Target, the HTH-type transcriptional repressor YtrA from Pirellulaceae: MKIDPKSHTPIFQQIAEQLRSRIRNQAYLPGEMLPSLRSFAVEIGVNPNTIQRAYEMLEREGIVESRRGVGIFVTRDEARLSDRLEQQTLNKLKKIIEKALRSGVSPDRVRALFESSLRNYLSELDA

Starting design, a 71-residue minibinder: SSLFPIKNLSPEEREKMAEQTAKEIIEIFREAARLYAGSSDPAEKLAKFFRKARGVVDSLAELFEEALKKQ

Predicted starting complex, target first:
């Protein structure tokens, strides 16, 4: 896991995003237990409170669940997990498009970029 | 109003931004594909994702078009 202390993004948010990515990529499965606060803090070299904040953020988002006295788990509700992760991916797309538009790329150009990217992606799948 | 400011990039800078945007969009498609890879019908879920993604793009494009017309 890569943490950039010089980023304007708080460290706990960087951790949360990388955990979402691991869950999205099925490195952690539905119902699987995440590392303990202490174990994970040692692994990545941050304060355990920083891990706690990242886990609380994921819990508020419905991606993980706390089981009192046991640990933190990826939610077992696969449909809800998929919906939450899909929304995060769509939010990333929204930010990409907003940045392009605010940078002066025209609305028509943005539409064309999306459609050409989709055609290119689909062409790669058929190859 | 909330769309301001729009940067005043050179044509070369705009083209580089457009190229980067295309790469990032393709990465969004790959991320969605990884999300659905273990599902019962990944092709159908991905097709639905593309429709939702197009809706996001079209909605933002329309918002900026309307703001530009009212200047």
């Amino acid at each position: 896991m890569k943490i950039d202390p010089k980023s304007h993004t708080p460290i706990f948010q960087q951790i949360a995003e990388q955990l979402r990515s691991r869950i999205r990529n099925q490195a952690y499965l539905p119902g699987e237990m995440l590392p303990s606060l202490r174990s994970f803090a040692v692994e990545i070299g941050v304060n355990p409170n920083t891990i706690q904040r990242a886990y609380e953020m994921l819990e508020r988002e419905g991606i993980v669940e706390s089981r009192r006295g046991v640990g933190i788990f990826v939610t077992r509700d696969e449909a809800r997990l998929s919906d939450r992760l899909e929304q995060q991916t769509l939010n990333k797309l929204k930010k990409i498009i907003e940045k392009a538009l605010r940078s002066g790329v025209s609305p028509d150009r943005v539409r064309a970029l999306f459609e050409s990217s989709l055609r290119n992606y689909l062409s790669e799948l058929d190859a | 109003s909330s769309l301001f400011p729009i940067k005043n990039l050179s044509p070369e800078e705009r083209e580089k931004m457009a190229e980067q945007t295309a790469k990032e969009i393709i990465e969004i498609f790959r991320e969605a594909a990884r999300l659905y890879a273990g599902s019962s019908d990944p092709a159908e879920k991905l097709a639905k994702f593309f429709r939702k993604a197009r809706g996001v793009v079209d909605s933002l494009a329309e918002l900026f078009e309307e703001a530009l017309k009212k200047q």

The site lies mostly along two helical stretches of the target, S82 to S103 and P107 to E124. Its hydrophobic middle includes L93, I96, I97, F114 and L118, and its charged rim includes R24, E86, K92, R111 and E115. The binder covers this surface with two helices, while its N-terminal loop runs past target R102 and S103.

All structures and binding outcomes here are computed predictions, not measurements.

## Candidate 1

F4Y, I26V and K52P together are expected to leave affinity about where it starts. In helix 2, proline gives up the salt bridge from binder K52 to target E86 but still rests against target L90. The smaller V26 keeps its contact with target S117, and loop position 4 only grazes target R102 with either ring. New packing elsewhere, including binder I25 on target L113, may offset the lost charge pair. The starting sequence remains the working design.

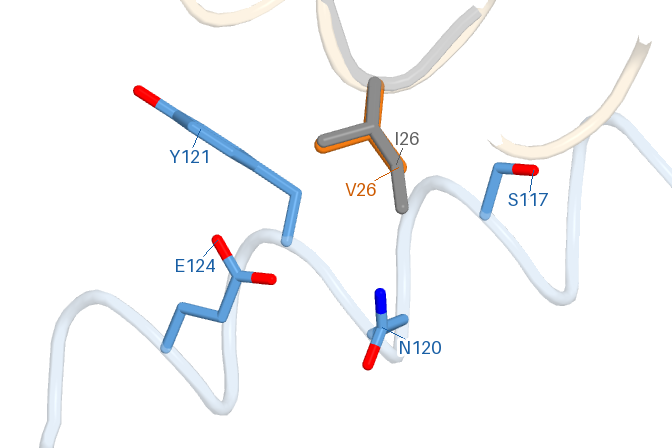
I26V beside target S117, N120, Y121 and E124, with the old side chain gray, the new one orange and target residues blue. In every panel, a dashed line is a polar contact in that particular model; the discussion ignores those that don't recur across predictions.

## Candidate 2

With L9A and R54K, no real change in affinity is predicted. Lysine preserves both roles of binder R54, lying against target F114 and pairing with target E115, so either long cation seems to serve. In the loop, A9 nearly loses touch with target S103. Neither mutation is kept.

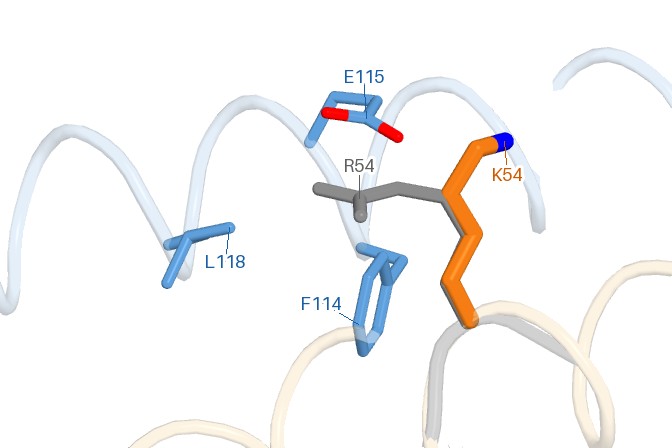
R54K with target F114, E115 and L118.

## Candidate 3

L9H and F49M also leave expected affinity level. Methionine covers the same target residues as binder F49, namely E86, T89 and L90, which suggests that a flexible hydrophobic chain can stand in for the ring. Binder H9 meets target S103 as leucine does. The working design is unchanged.

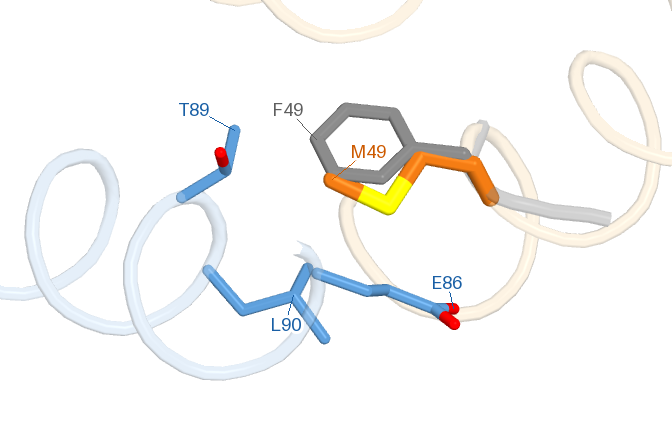
F49M with target E86, T89 and L90.

## Candidate 4

The pair I6L and L60D is expected to bind about as well as the working design, and is set aside. Binder L60 lies across target K94, I97 and E98. Aspartate trades that packing for a salt bridge to K94, while sitting near the like charge of E98. The bridge may repay some of what is lost. Binder L6 loosens the loop's contact with target R102.

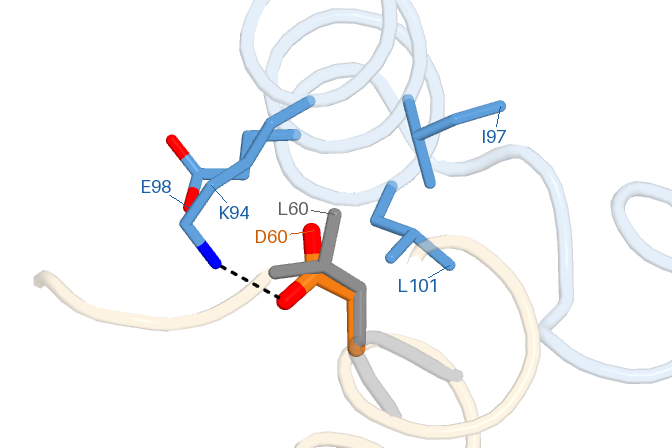
L60D among target K94, I97, E98 and L101.

## Candidate 5

R14Q with I28Y makes little difference to predicted affinity. Tyrosine retains the contacts of binder I28 with target T89, K92, L93 and I96, and adds a hydrogen bond to the T89 backbone. Nearby, however, binder A22 loses its hydrogen bond to target S117 and binder I25 leaves target I97, perhaps the price of fitting a larger ring. Binder Q14 stays against target G104. Both mutations are dropped.

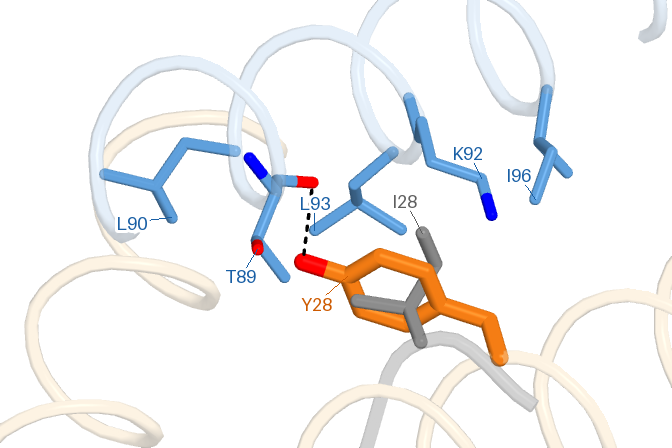
I28Y with target T89, K92, L93 and I96.

## Candidate 6

E31K and L46F together are expected to enhance affinity. In helix 2, L46 only brushes target Y121, whereas phenylalanine settles against both Y121 and L118 of the target. In helix 1, E31 has salt bridges to target R24 and K92 and a hydrogen bond to target T89. Lysine loses them all and puts a positive charge near that arginine.

The added aromatic packing may compensate, but the mutations are not tested separately and the contacts do not fully explain the gain. This candidate becomes the working design.

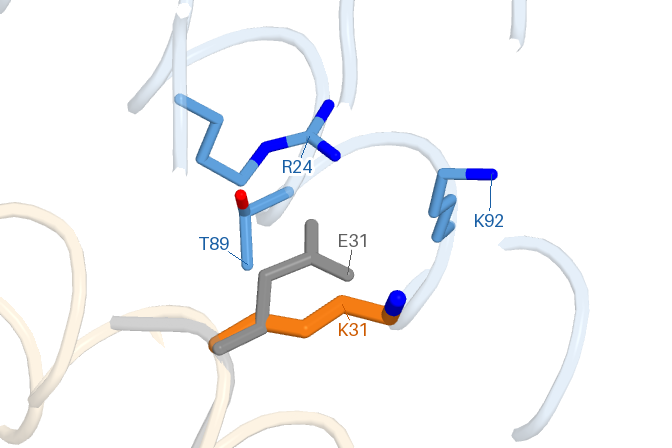
E31K with target R24, T89 and K92.

## Candidate 7

Adding L3M and F50K has no clear effect on expected affinity. Binder F50 touches target F114 and L118, while lysine keeps only L118, presumably through its aliphatic stem. Binder F46 also slips off target L118, and binder M3 has no lasting contact. These losses cost surprisingly little, but the working design stays as it is.

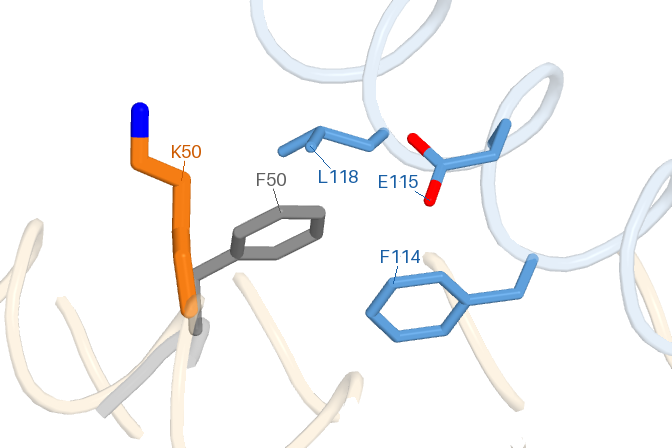
F50K with target F114, E115 and L118.

## Candidate 8

Predicted affinity holds steady under P5G and R34E. Binder R34 hydrogen-bonds to target N25, whereas glutamate rests against N25 and forms a salt bridge with target R24. Binder K31 also finds target E17. Against that, binder R30 comes off target Y121, and G5 loses proline's faint contact with target R102. The new charge pairs bring no net benefit here, and neither mutation is retained.

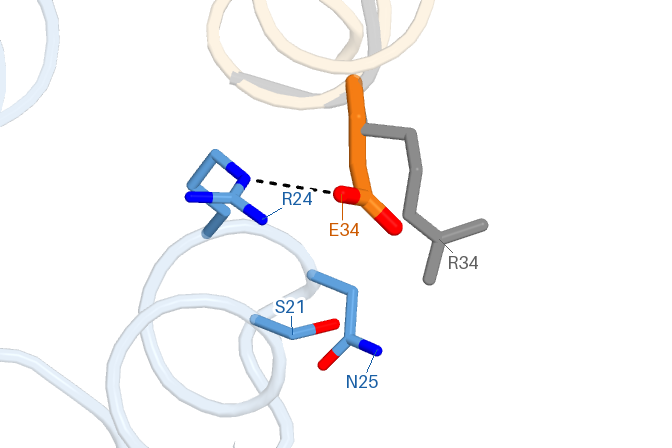
R34E with target S21, R24 and N25.

## Candidate 9

The combination of K31E, D58N and F64M is expected to reduce affinity. Binder E31 recovers its bonds to target R24, T89 and K92, though it lies near the like charge of target E17. Neutral N58 cannot keep the aspartate's salt bridge to target R111. Binder M64 holds target L101 but exchanges R102 for P107. The broken bridge is a plausible cause, although three simultaneous changes leave that open. The candidate is not adopted.

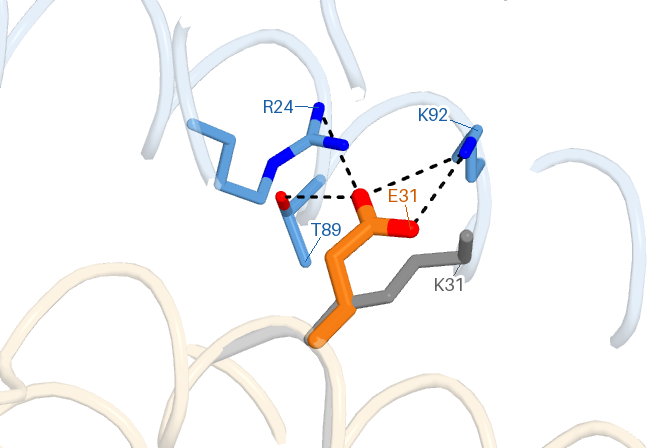
K31E with target R24, T89 and K92.

## Candidate 10

V56I, S59E and F64M come out even with the working design in predicted affinity, and are not kept. The larger I56 adds target L90 to its contact with target K94, and binder position 59 stays clear of the target. Binder M64 again meets target L101 and P107. Its tolerance here makes it a less likely cause of the loss in candidate 9.

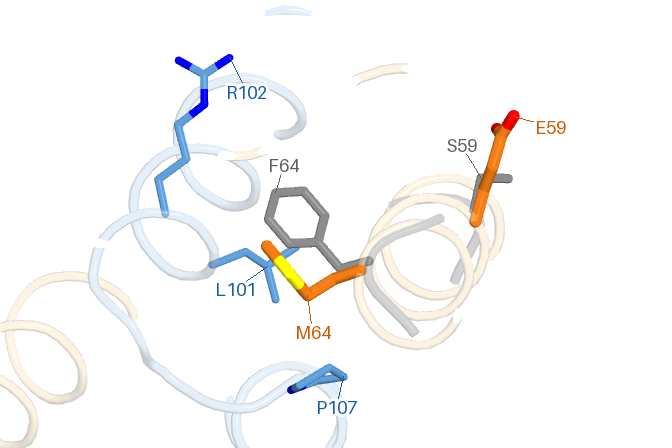
F64M and S59E, shown with target L101, R102 and P107.

## Candidate 11

M17E, I26K and Y36A are expected neither to enhance nor to reduce affinity. Binder K26 leaves target S117, lies along target N120 and Y121, and reaches target E124 for a salt bridge. Alanine removes the hydrogen bond from binder Y36 to target E86, and glutamate at binder position 17 gives up packing against target K99. Gains and losses may cancel, and none of the three is carried forward.

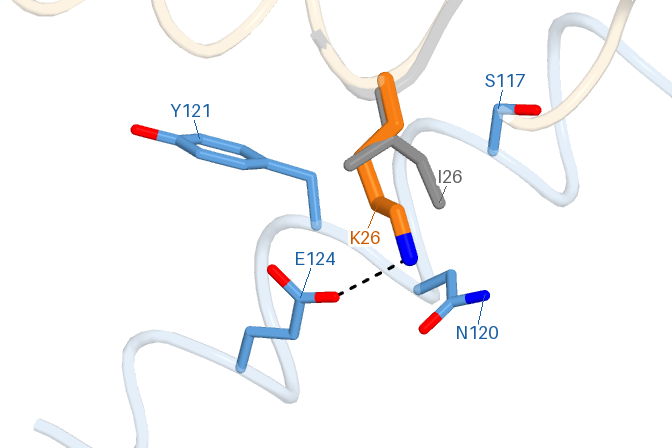
I26K with target S117, N120, Y121 and E124.

## Candidate 12

For E24D and R30K, modelled affinity is essentially unchanged. Binder D24 still reaches target I96. Binder K30 stays against target Y121 but lacks the arginine's salt bridge to target E124, suggesting that this peripheral pair contributes little. The working design stands.

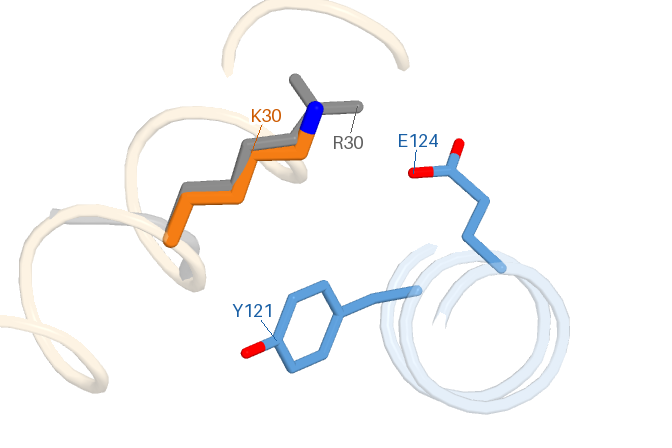
R30K with target Y121 and E124.

## Candidate 13

P5F, L35E and F46I produce no appreciable shift in expected affinity. Binder L35 rests on target L85 and E86. Glutamate keeps L85, hydrogen-bonds to the E86 backbone and pairs with target R24. Binder I46 loses the ring's contacts with target L118 and Y121, although binder F50 moves from target F114 onto Y121. Loop position 5 still only skims target R102. The new contacts may cover for F46, which appears dispensable in this setting. The mutations are left behind.

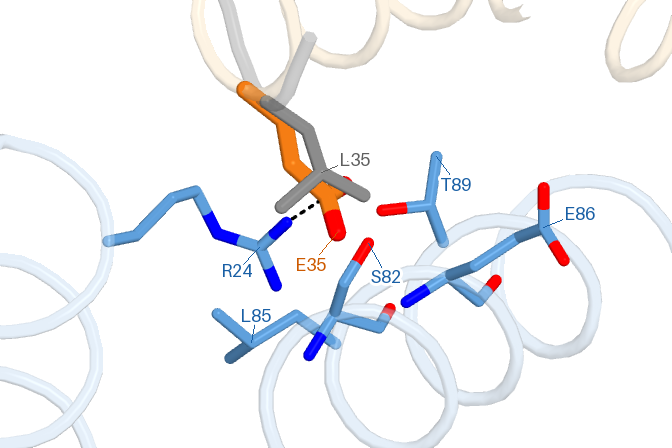
L35E with target R24, S82, L85 and E86.

## Candidate 14

S2D, V56E and V57P are expected to reduce affinity sharply. All three binder positions lose their partners: S2 its backbone hydrogen bond to target R102, V56 its packing against target K94, and V57 its hold on target I97 and F114. Proline lacks the amide hydrogen that a helix relies on, so it may distort helix 2 over the hydrophobic middle of the site. New contacts from binder D58 to target K94 and binder L60 to target L93 fit a shifted pose. No single mutation is isolated, and all are discarded.

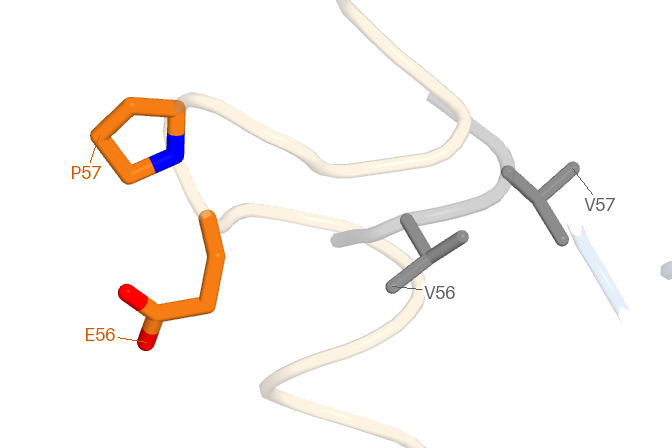
V57P and V56E, with the earlier binder superimposed on this candidate's pose.

## Candidate 15

A22T, E24R and F64Y leave predicted affinity much the same. Binder Y64 meets target L101 and R102 just as phenylalanine does. Binder T22 loses the backbone hydrogen bond to target S117, and arginine at binder position 24 keeps target I96 while approaching the like charge of target K99. These changes seem tolerated, but they do not enter the working design.

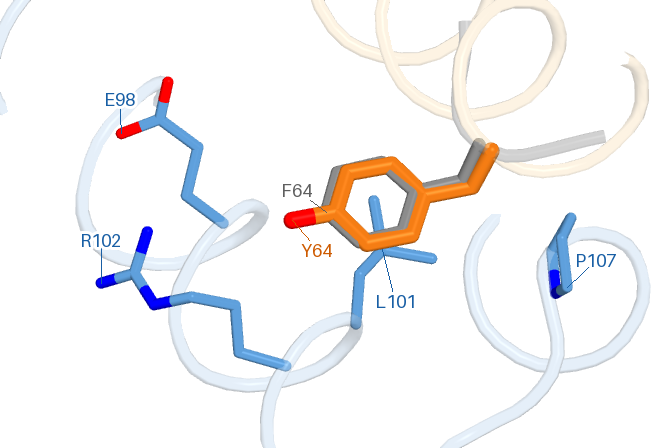
F64Y with target E98, L101, R102 and P107.

## Candidate 16

Expected affinity is again flat with A22V and R30K. Valine replaces the backbone hydrogen bond of binder A22 with packing against target L113 and S117, while binder I25 loses target I97, possibly an even trade. This time binder K30 keeps the salt bridge to target E124, with the same outcome as in candidate 12. Neither mutation is adopted.

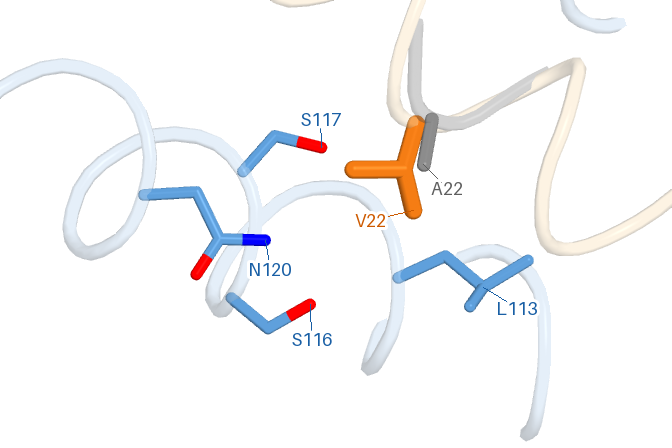
A22V with target L113, S116, S117 and N120.

## Candidate 17

Together, K31E, R34E and L35I are expected to enhance affinity. Binder E31 replaces a like-charge encounter with salt bridges to target R24 and K92 and a hydrogen bond to target T89, despite the nearby target E17. Binder E34 gives up target N25 to pair with target R24 as well. Binder I35 keeps target L85 and E86 and adds R24 and S82, while binder A37 gains a backbone hydrogen bond to target Q26.

Neither glutamate brings a gain in its earlier combination, so the benefit may come from surrounding target R24 jointly. All three mutations are kept.

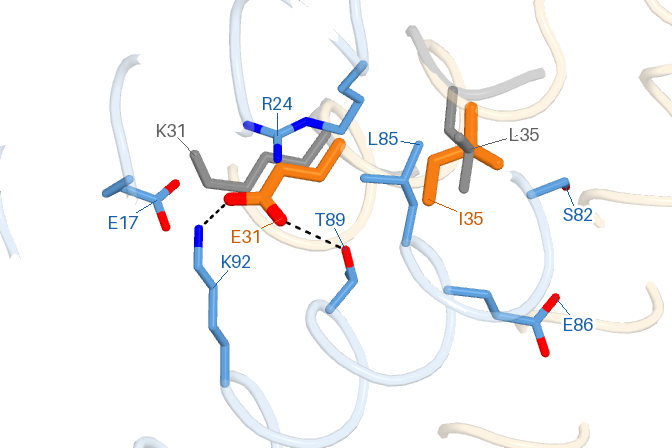
K31E and L35I with target E17, R24, S82, L85, E86, T89 and K92.

## The resulting design

Candidate 17 is the best design overall: SSLFPIKNLSPEEREKMAEQTAKEIIEIFREAAEIYAGSSDPAEKFAKFFRKARGVVDSLAELFEEALKKQ

It differs from the start by R34E, L35I and L46F, since position 31 has returned to glutamate. These mutations together are expected to enhance affinity greatly, and the interface is predicted with confidence.

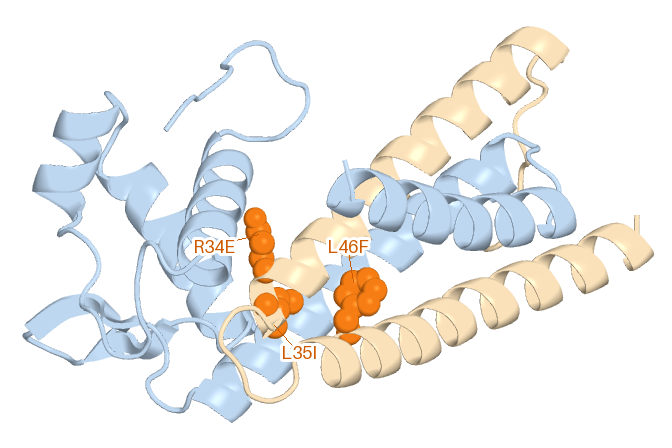
The final complex, with the target pale blue, the binder pale orange and side chains that differ from the start as orange spheres.

## What the target wants

The predictions favor two intact helices with a hydrophobic face over target L93, I97, F114, L118 and Y121. Binder I25, I28, F29, F46, F50 and V57 supply that face, although I25 and F29 are never varied. A ring at binder position 46 reaches the target where leucine and isoleucine scarcely do, but its loss can be absorbed. Binder Y28, M49, K50 and D60 are also tolerated in the combinations tried.

At the rim, the favored arrangement places binder E31, E34 and a branched hydrophobic I35 around target R24. An acid at binder position 58, facing target R111, also seems worth keeping, since D58N is the only mutation in candidate 9 that never appears in a neutral or improved design. The salt bridges from binder positions 30 and 52 appear to matter less, as do most side chains tried in the N-terminal loop.

The clearest thing to avoid is disturbing helix 2 at positions 56 and 57. The predictions favor branched hydrophobic residues there, and the largest expected loss of affinity comes in the candidate that replaces them with glutamate and proline.